Engineer: The target is the cysteine-rich CPCC domain-containing protein from Sphingomonadales, and the binder is an antibody Fv with a heavy chain (HC) and a light chain (LC).
Target sequence: MSHDAPFKRCCPCCDNRTLDEHADYEICPVCFWEDDGQDDESANEIWGGANGDISLTAARQNYIRIGAADPKNLRHVRAPTEAEAAR
Starting design, HC and LC, numbered sequentially along each chain: VH: QVQLKESGPGLVAPSQSLSITCTVSGFSLTRAAFNWVRQPPEKGLEWLGMIWFDGNTNYNSALKSRLSITKDNSKSQVFLKMNSLQTDDTARYYCAMFYNGRGLDYWGQGTLVTVSA VL: NIMMTQSPSSLAVSAGEKVTMSCKSSQSLLDEDVELIALAWYQQKPGQSPKLLIYWASRRYSGVPDRFTGSGSGTDFTLTINSVQTEDLAVYYCHQSYSGNTFGGGTKLEIK

Structure prediction before any mutation:
């Protein structure tokens, strides 16, 4: 946990501040990506689990197009709050 | 924090080419799609085209032969080039960002381009 | 190519009145694969850039007052302002992004 101040960490898919921990299999409430620890170096790989056959790269592209990491989860996503979207 | 700013030539002679730059701050070009929209004085909005995060482009079919949209991710710049300008291409040219499947969330202030002999 | 037709082209109302304006597309804007309607509304106040009001036909963008309501499906869409305020003086544009991108011609709202 960061020593500076309590704040959410960025989701690697949608870049909103929605996660408490890094790579702790937390599901982002905005885009519904499971943070399995994929990062820019591994983004093209498929790591499975709750993300199925979607790589982080594909999830990022889906978020831009439709607001969700995976079209199958569109009914679960929501808009970020102002605090979550703050840059 | 996210800001888009268009920079263009102001005045262009007919038959010449237009080049406009959209400088983006506070957001990565690899996480969004960027659109060009123009508005002639006292008229409506006209979509010109867009460039996706991966460099793929789409254009207004009526203008496609005269348009080219490119970008430089490392400089955070999106470029519009339009050839063979005529006086009815006089307009305010906007860049706008699409990044979350919803709509054009962020717009620049636009830059006025006047095409006059 | 999807044509977008807005009506009326202009209207004037008194503050506090209800305003309804229409946007019609030449084709359905429903993306059946994801069940989203690729229709947005933008507000452009004099001298300003457009601002997103409504996305997916009926969802209010962040910070948009609840007096603004988007509705409709298929090809027929409506923007309603329940109790018009003086700051609502603007041109309103609908926009489709289902196939290509097309703005409507705009509806100019004036306050008497």
């Amino acid at each position: 946990m960061s020593h500076d101040a309590p704040f959410k960490r960025c989701c690697p898919c949608c870049d909103n501040r929605t996660l408490d921990e890094h790579a702790d299999y937390e599901i982002c409430p905005v885009c519904f990506w499971e943070d399995d620890g994929q990062d820019d170096e591994s983004a093209n790989e498929i790591w499975g689990g709750a993300n199925g056959d979607i790589s982080l790269t594909a999830a990022r592209q889906n978020y831009i197009r439709i607001g969700a990491a995976d079209p199958k989860n569109l009914r679960h996503v929501r808009a970020p709050t102002e605090a979550e979207a703050a840059r | 924090q996210v800001q888009l700013k268009e920079s263009g030539p102001g005045l262009v002679a007919p038959s010449q080419s237009l080049s406009i730059t959209c400088t983006v701050s506070g957001f990565s070009l690899t996480r969004a799609a960027f659109n060009w929209v123009r508005q002639p004085p006292e008229k409506g909005l006209e979509w010109l085209g867009m460039i996706w995060f991966d460099g793929n482009t789409n254009y207004n079919s009526a203008l496609k032969s005269r348009l080219s949209i490119t970008k430089d991710n490392s400089k955070s710049q999106v470029f519009l080039k339009m050839n063979s300008l005529q006086t009815d291409d006089t307009a305010r040219y906007y860049c706008a960002m699409f990044y979350n499947g919803r709509g054009l969330d962020y717009w620049g202030q636009g830059t006025l381009v006047t095409v006059s002999a | 190519n999807i044509m977008m037709t807005q009506s009326p082209s202009s209207l004037a109302v008194s503050a506090g009145e209800k305003v309804t304006m229409s946007c019609k597309s030449s084709q359905s804007l429903l993306d059946e694969d994801v069940e989203l309607i690729a229709l947005a509304w933008y507000q452009q106040k004099p001298g300003q850039s457009p601002k997103l009001l409504i996305y997916w036909a009926s969802r209010r963008y962040s910070g948009v007052p609840d007096r603004f309501t988007g509705s409709g499906s298929g090809t027929d869409f409506t923007l309603t302002i329940n109790s018009v305020q003086t700051e609502d003086l603007a041109v309103y544009y609908c926009h489709q992004s289902y196939s290509g991108n097309t703005f409507g011609g705009g509806t100019k709202l004036e306050i008497k």

Analyst: Every structure and every binding outcome here is computed from models, and none has been tested at the bench.

Engineer: Round 1 makes three HC mutations: Ala33 to Gly in CDR-H1, Phe53 to Ile in CDR-H2 and Arg102 to Leu in CDR-H3. How does the set fare?

Analyst: It is a much poorer predicted binder, so the starting design remains the best design so far. In that design, HC Phe53 lies against the target's Gln61, Ile64 and Arg65, HC Arg102 rests on target Ala79, and HC Ala33 only grazes Ile64. With the mutations, the model no longer places the antibody convincingly on the target. There are no reliable new contacts to read, so the cause stays open.

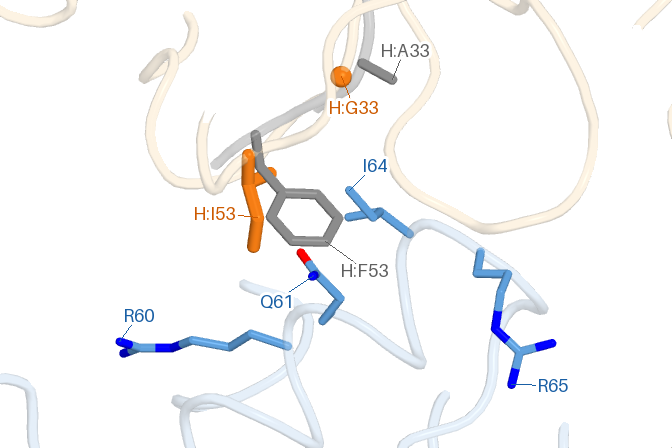
HC Phe53 to Ile and Ala33 to Gly, with the old side chains in gray, the new ones in orange and target residues Arg60, Gln61, Ile64 and Arg65 in blue. Only one of the repeated predictions is pictured each time, with dashes for its possible hydrogen bonds; the description keeps to bonds found in a majority of the models.

Engineer: Round 2 returns to the starting design and pairs HC Arg31 to Tyr in CDR-H1 with HC Asn100 to Asp in CDR-H3. What is the prediction?

Analyst: The pair is predicted to be deleterious, and the starting design stays in place. HC Arg31 hydrogen-bonds to the backbone of target Cys13 and lies against target Arg60, despite their like charges. Tyr31 meets only Asp15. Asp100 keeps its contact with target Tyr63 and adds a backbone-to-backbone hydrogen bond with Gly67, while HC Trp52 loses Arg65. The missing contact with Arg60 may be part of the problem.

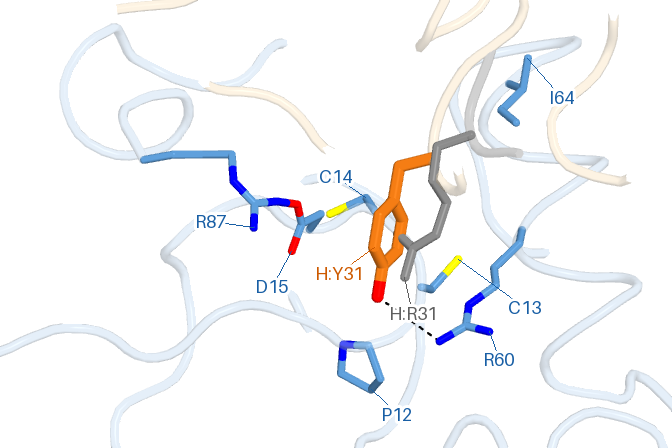
HC Arg31 to Tyr, shown with target residues Pro12, Cys13, Cys14, Asp15, Arg60, Ile64 and Arg87.

Engineer: Round 3 also makes HC Arg31 to Tyr, now with HC Tyr99 to Arg and Arg102 to Ala in CDR-H3, and LC Ala57 to Thr in CDR-L2. Does this combination do any better?

Analyst: No, it is a poorer predicted binder than the starting design, which is kept. Tyr31 again reaches only target Asp15. Arg99 hydrogen-bonds to target Asn16 but sits close to Arg87, and that like-charge pairing is a plausible cost. Ala102 gives up Ala79, and LC position 57 has no steady target contact before or after. HC Phe53 trades Arg65 for Arg60, while HC Phe98 gains Ile64 and Arg65, yet the set still loses.

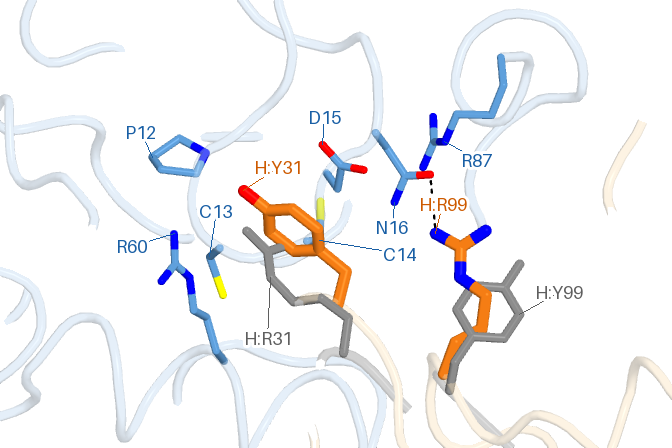
HC Arg31 to Tyr and Tyr99 to Arg, shown with target residues Pro12, Cys13, Cys14, Asp15, Asn16, Arg60 and Arg87.

Engineer: In round 4, HC Arg31 to Tyr comes with Phe53 to Gly in CDR-H2 and Gly101 to Val in CDR-H3. Where does that land?

Analyst: It is predicted to be deleterious, leaving the starting design as the best so far. Tyr31 now does more, touching target Cys13, Asp15 and Arg60 and hydrogen-bonding to Arg60. But Gly53 only grazes Gln61 and Ile64, probably because it has no side chain to cover them. Val101 rests on Ile66 and loses the backbone-to-backbone hydrogen bond that Gly101 makes with Ile64. The round cannot say which mutation costs most.

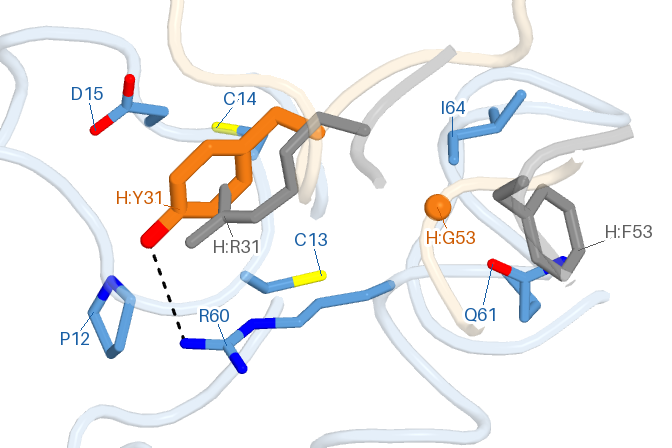
HC Arg31 to Tyr and Phe53 to Gly, shown with target residues Pro12, Cys13, Cys14, Asp15, Arg60, Gln61 and Ile64.

Engineer: Round 5 combines HC Arg31 to Tyr with Phe53 to Pro in CDR-H2 and Phe98 to Thr in CDR-H3. What happens?

Analyst: This is a better predicted binder, and it becomes the best design so far. Tyr31 lies against target Cys13, Asp15 and Arg60. Pro53 keeps Gln61 and Ile64 but gives up Arg65, and Thr98 settles on Ile64. Nearby, HC Thr30 gains Arg60, Trp52 gains Gln61, and the backbone of Asp54 hydrogen-bonds to Gln61. Perhaps the compact proline lets these neighbors come closer. Tyr31 also appears in three losing sets, so it cannot take the credit alone.

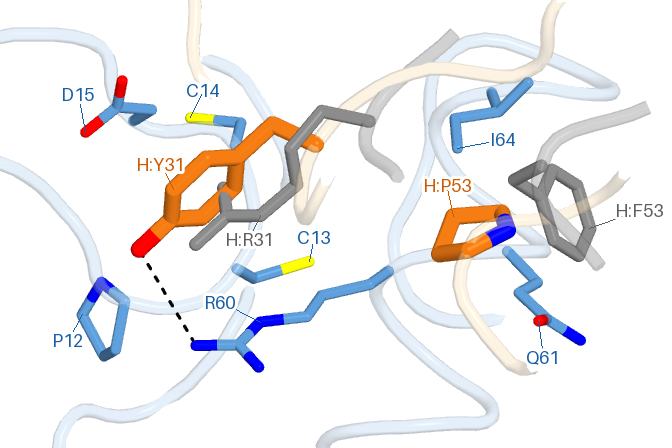
HC Arg31 to Tyr and Phe53 to Pro, shown with target residues Pro12, Cys13, Cys14, Asp15, Arg60, Gln61 and Ile64.

Engineer: Round 6 builds on that design with three CDR-H3 mutations, HC Thr98 to Ile, Tyr99 to Ala and Asn100 to Leu, plus LC Val34 to Tyr in CDR-L1. Is it an improvement?

Analyst: It is a poorer predicted binder, so the round 5 design is retained. Ile98 still covers target Ile64, and LC Tyr34 keeps Ile66, Pro71 and Leu74. Ala99 loses Tyr99's hydrogen bonds to the Cys14 backbone and to Asn16. Leu100 merely grazes Tyr63, where Asn100 had rested, and HC Gly101 loses its backbone pairing with Tyr63 and Ile64. Exchanging a polar residue for a greasy one at position 100 may not suit this spot, though the four mutations can't be separated.

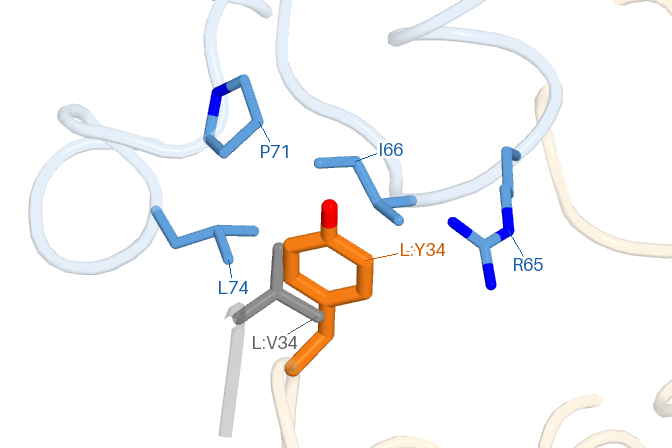
LC Val34 to Tyr, shown with target residues Arg65, Ile66, Pro71 and Leu74.

Engineer: Round 7 changes HC Asn100 to Asp and Asp105 to Ser in CDR-H3, LC Asp33 to Glu in CDR-L1 and LC Tyr98 to Leu in CDR-L3. How does it compare?

Analyst: It is predicted to be beneficial and replaces the round 5 design as the best so far. LC Glu33 forms a salt bridge with target Arg65 that Asp33 did not make, perhaps thanks to its longer acidic side chain. HC Asp100 stays on Tyr63, as Asn100 did. HC position 105 and LC position 98 have no steady target contact either way. HC Tyr99 loses its contacts with Cys14, Asn16 and Tyr63, so those are evidently not essential to the prediction.

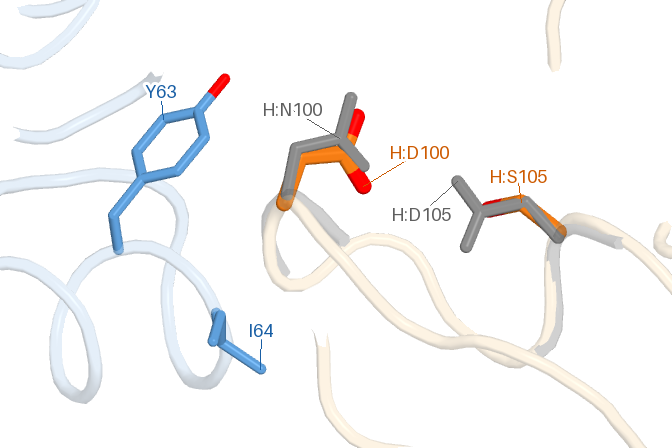
HC Asn100 to Asp and Asp105 to Ser, shown with target residues Tyr63 and Ile64.

Engineer: Round 8 tries HC Pro53 to Tyr in CDR-H2, HC Asp100 back to Asn in CDR-H3 and LC Asp31 to Glu in CDR-L1. What do the models say?

Analyst: They rate it a much poorer predicted binder, and the round 7 design stands. This is despite Tyr53 gaining a hydrogen bond to the backbone of target Thr57 and contact with Arg60, on top of Gln61 and Ile64. Asn100 keeps Tyr63, and LC Glu31 keeps Asp31's salt bridge with Arg65. What disappears is HC Thr30 on Arg60 and Asp54's contacts with Gln61, possibly because the bulkier tyrosine crowds them out.

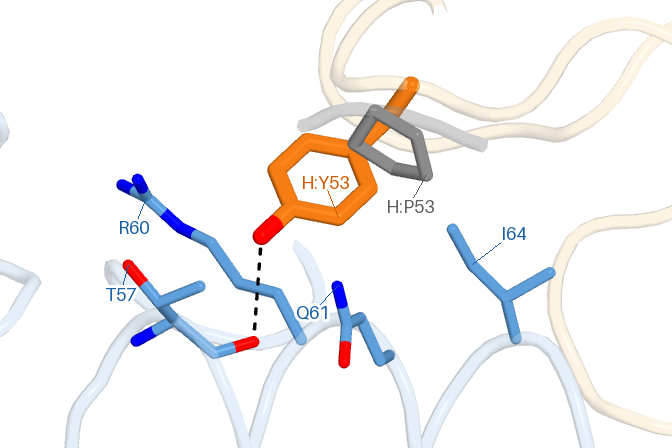
HC Pro53 to Tyr, shown with target residues Thr57, Arg60, Gln61 and Ile64.

Engineer: Round 9 has two mutations, HC Leu104 to Met in CDR-H3 and LC Asn101 to His in CDR-L3. Any effect?

Analyst: The pair is predicted to be neutral, so nothing is carried forward. Neither position has a steady target contact before or after, which fits the flat result.

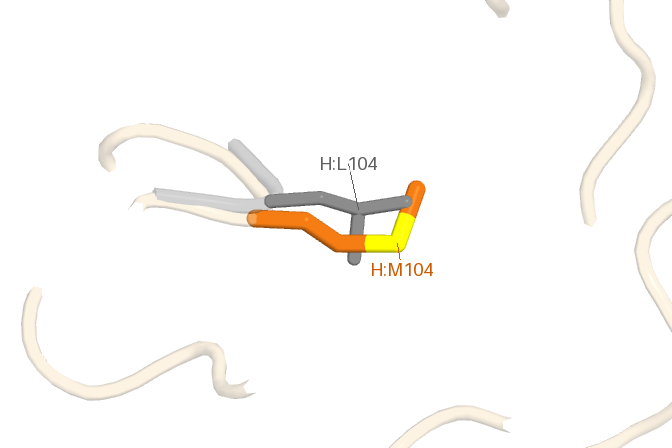
HC Leu104 to Met, with no target residue close enough to be drawn.

Engineer: Round 10 keeps HC Leu104 to Met but pairs it with HC Arg102 to Ala, also in CDR-H3. Does the new partner matter?

Analyst: It appears to, since this is a better predicted binder and becomes the best design so far. Arg102 rests on target Ala79, whereas Ala102 has no steady contact, so the gain comes with a contact lost. The contacts do not explain it. Because Leu104 to Met was part of a neutral pair in round 9, Arg102 to Ala is the likelier source, though it is never tested alone.

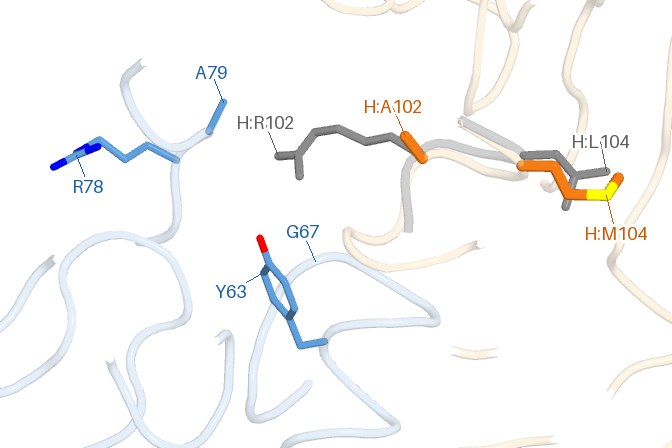
HC Arg102 to Ala and Leu104 to Met, shown with target residues Tyr63, Gly67, Arg78 and Ala79.

Engineer: Round 11 mutates HC Phe27 to Tyr and Tyr31 to Glu in CDR-H1, HC Asp54 to Glu in CDR-H2 and LC Asp31 to Ile in CDR-L1. What is the outcome?

Analyst: The set is predicted to be strongly deleterious, and the round 10 design is kept. Before the change, HC Phe27 lies on target Arg87, Tyr31 engages Cys13, Asp15 and Arg60, Asp54 hydrogen-bonds to Gln61, and LC Asp31 pairs with Arg65. Afterwards the model finds no convincing placement. Replacing the acidic LC Asp31 with uncharged Ile, which cannot form that salt bridge, may contribute.

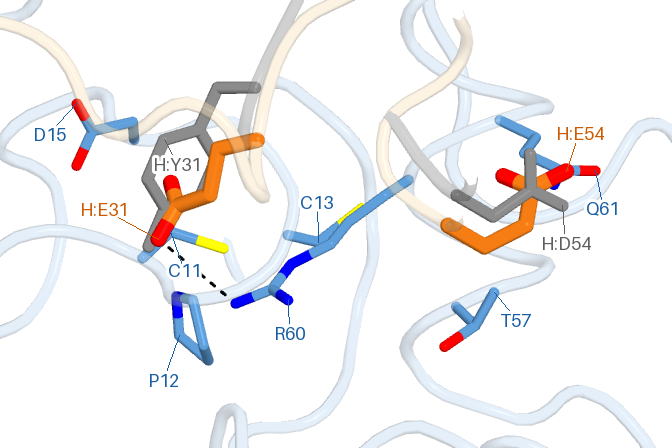
HC Tyr31 to Glu and Asp54 to Glu, shown with target residues Cys11, Pro12, Cys13, Asp15, Thr57, Arg60 and Gln61.

Engineer: Round 12 stays on HC, with Gly26 to Ala, Phe27 to Asp and Tyr31 to Ala in CDR-H1 and Asp54 to Glu in CDR-H2. Does the antibody tolerate these?

Analyst: Not according to the models: it is a much poorer predicted binder, and the round 10 design remains. Asp27 gains a salt bridge with target Arg17 but leaves Arg87. Glu54 keeps a side-chain hydrogen bond to Gln61 and adds Thr57, but the backbone bond is gone. Ala31 only grazes Cys13 and Asp15 and loses Arg60, probably because it is too small to fill tyrosine's place.

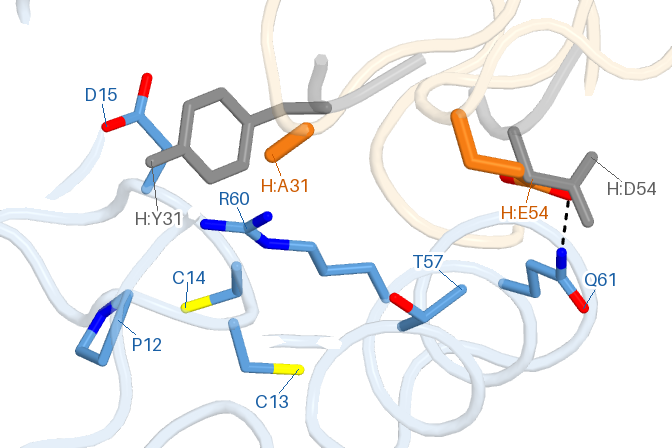
HC Tyr31 to Ala and Asp54 to Glu, shown with target residues Pro12, Cys13, Cys14, Asp15, Thr57, Arg60 and Gln61.

Engineer: Round 13 combines HC Gly26 to Asp and Ala32 to Gly in CDR-H1, HC Gly101 to Asn in CDR-H3 and LC Leu36 to Phe in CDR-L1. What is predicted?

Analyst: A large loss in predicted binding, so the round 10 design holds its place. HC Gly101 pairs backbone-to-backbone with target Tyr63 and Ile64; Asn101 loses both bonds and rests on Gly67 instead. An added side chain may disturb that pairing. LC Phe36 only brushes Ile66, where Leu36 covers Ile66 and Leu74. HC positions 26 and 32 make little contact in either version.

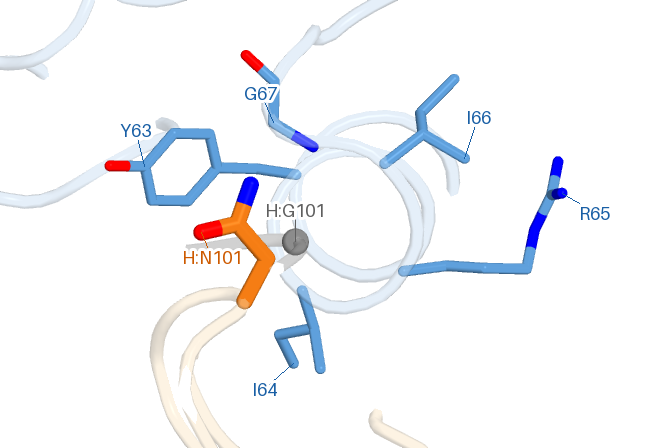
HC Gly101 to Asn, shown with target residues Tyr63, Ile64, Arg65, Ile66 and Gly67.

Engineer: Round 14 makes HC Asp54 to Tyr in CDR-H2 and HC Thr98 to Phe in CDR-H3. Do the larger aromatics help?

Analyst: No, the pair is a much poorer predicted binder, and the round 10 design stays. Tyr54 touches target Thr57 and Gln61 but loses both of Asp54's hydrogen bonds to Gln61, a likely cost of giving up the small acid. Phe98 covers Ile64 and gains Arg65. Meanwhile HC Thr30 leaves Arg60, and Trp52 and Pro53 leave Gln61.

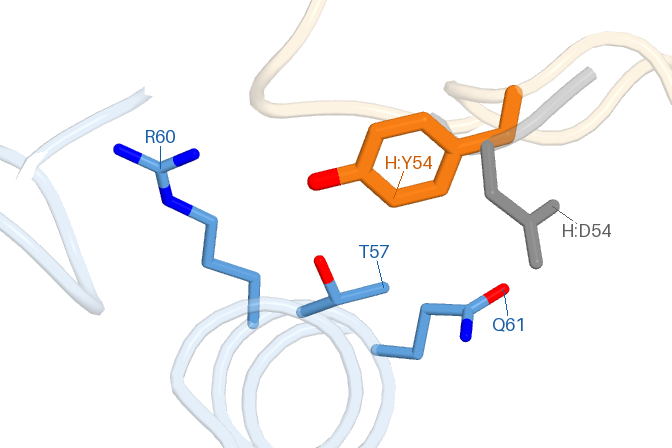
HC Asp54 to Tyr, shown with target residues Thr57, Arg60 and Gln61.

Engineer: Round 15 takes HC Tyr31 to Arg in CDR-H1, restoring the starting residue, along with HC Thr98 to Asn in CDR-H3. How does it turn out?

Analyst: It is predicted to be deleterious, and the round 10 design is still the best so far. Arg31 gains a salt bridge with target Asp15 and contact with Pro12, but it again sits near Arg60, whose like charge may offset the gain. Asn98 only skims Ile64, which Thr98 covers, and HC Thr30 loses Arg60.

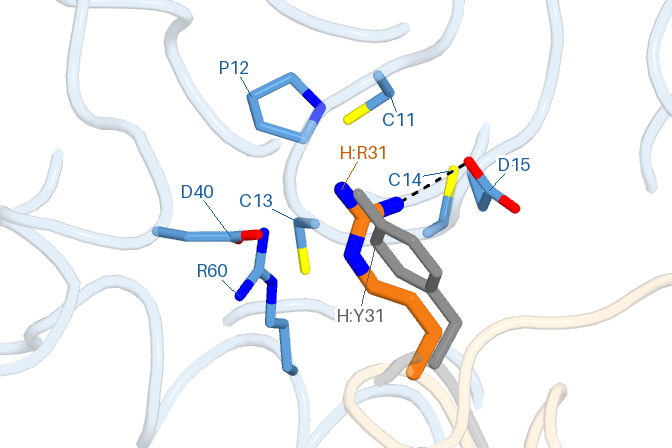
HC Tyr31 to Arg, shown with target residues Cys11, Pro12, Cys13, Cys14, Asp15, Asp40 and Arg60.

Engineer: Which design comes out on top overall?

Analyst: The round 10 design, which is a much better predicted binder than the starting one.
Best design, HC and LC: VH: QVQLKESGPGLVAPSQSLSITCTVSGFSLTYAAFNWVRQPPEKGLEWLGMIWPDGNTNYNSALKSRLSITKDNSKSQVFLKMNSLQTDDTARYYCAMTYDGAGMSYWGQGTLVTVSA VL: NIMMTQSPSSLAVSAGEKVTMSCKSSQSLLDEEVELIALAWYQQKPGQSPKLLIYWASRRYSGVPDRFTGSGSGTDFTLTINSVQTEDLAVYYCHQSLSGNTFGGGTKLEIK

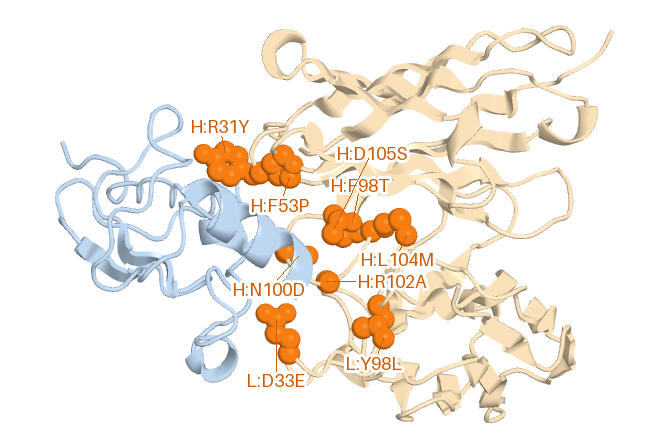
The whole final complex, with the target in pale blue, the binder in pale orange and the side chains that differ from the start as orange spheres.

Engineer: What does this target want from a binder?

Analyst: On HC, the predictions favor Tyr31 against Cys13, Asp15 and Arg60, a neutral aromatic where Arg, Glu and Ala all sit in losing sets. They favor compact Pro53 on Gln61 and Ile64 over Phe, Ile, Gly or Tyr, and Asp54 bonded to Gln61 over Glu or Tyr. Thr98 suits Ile64, and Gly101 should stay glycine to keep its backbone pairing. Position 100 looks best polar, as either Asp or Asn, against Tyr63. Phe27 on Arg87 is worth keeping.

On LC, they favor an acid in CDR-L1 facing Arg65, with Val34, Leu36 and Trp56 covering the greasy patch of Ile66, Pro71 and Leu74.

What to avoid is positive charge near Arg60 or Arg87, bulk at HC positions 53 and 101, and the loss of Asp54's bonds to Gln61. Contact alone is a poor guide: Tyr53 gains some and loses, while Ala102 gives one up and wins. Since mutations nearly always come in groups, these are leanings rather than proven rules.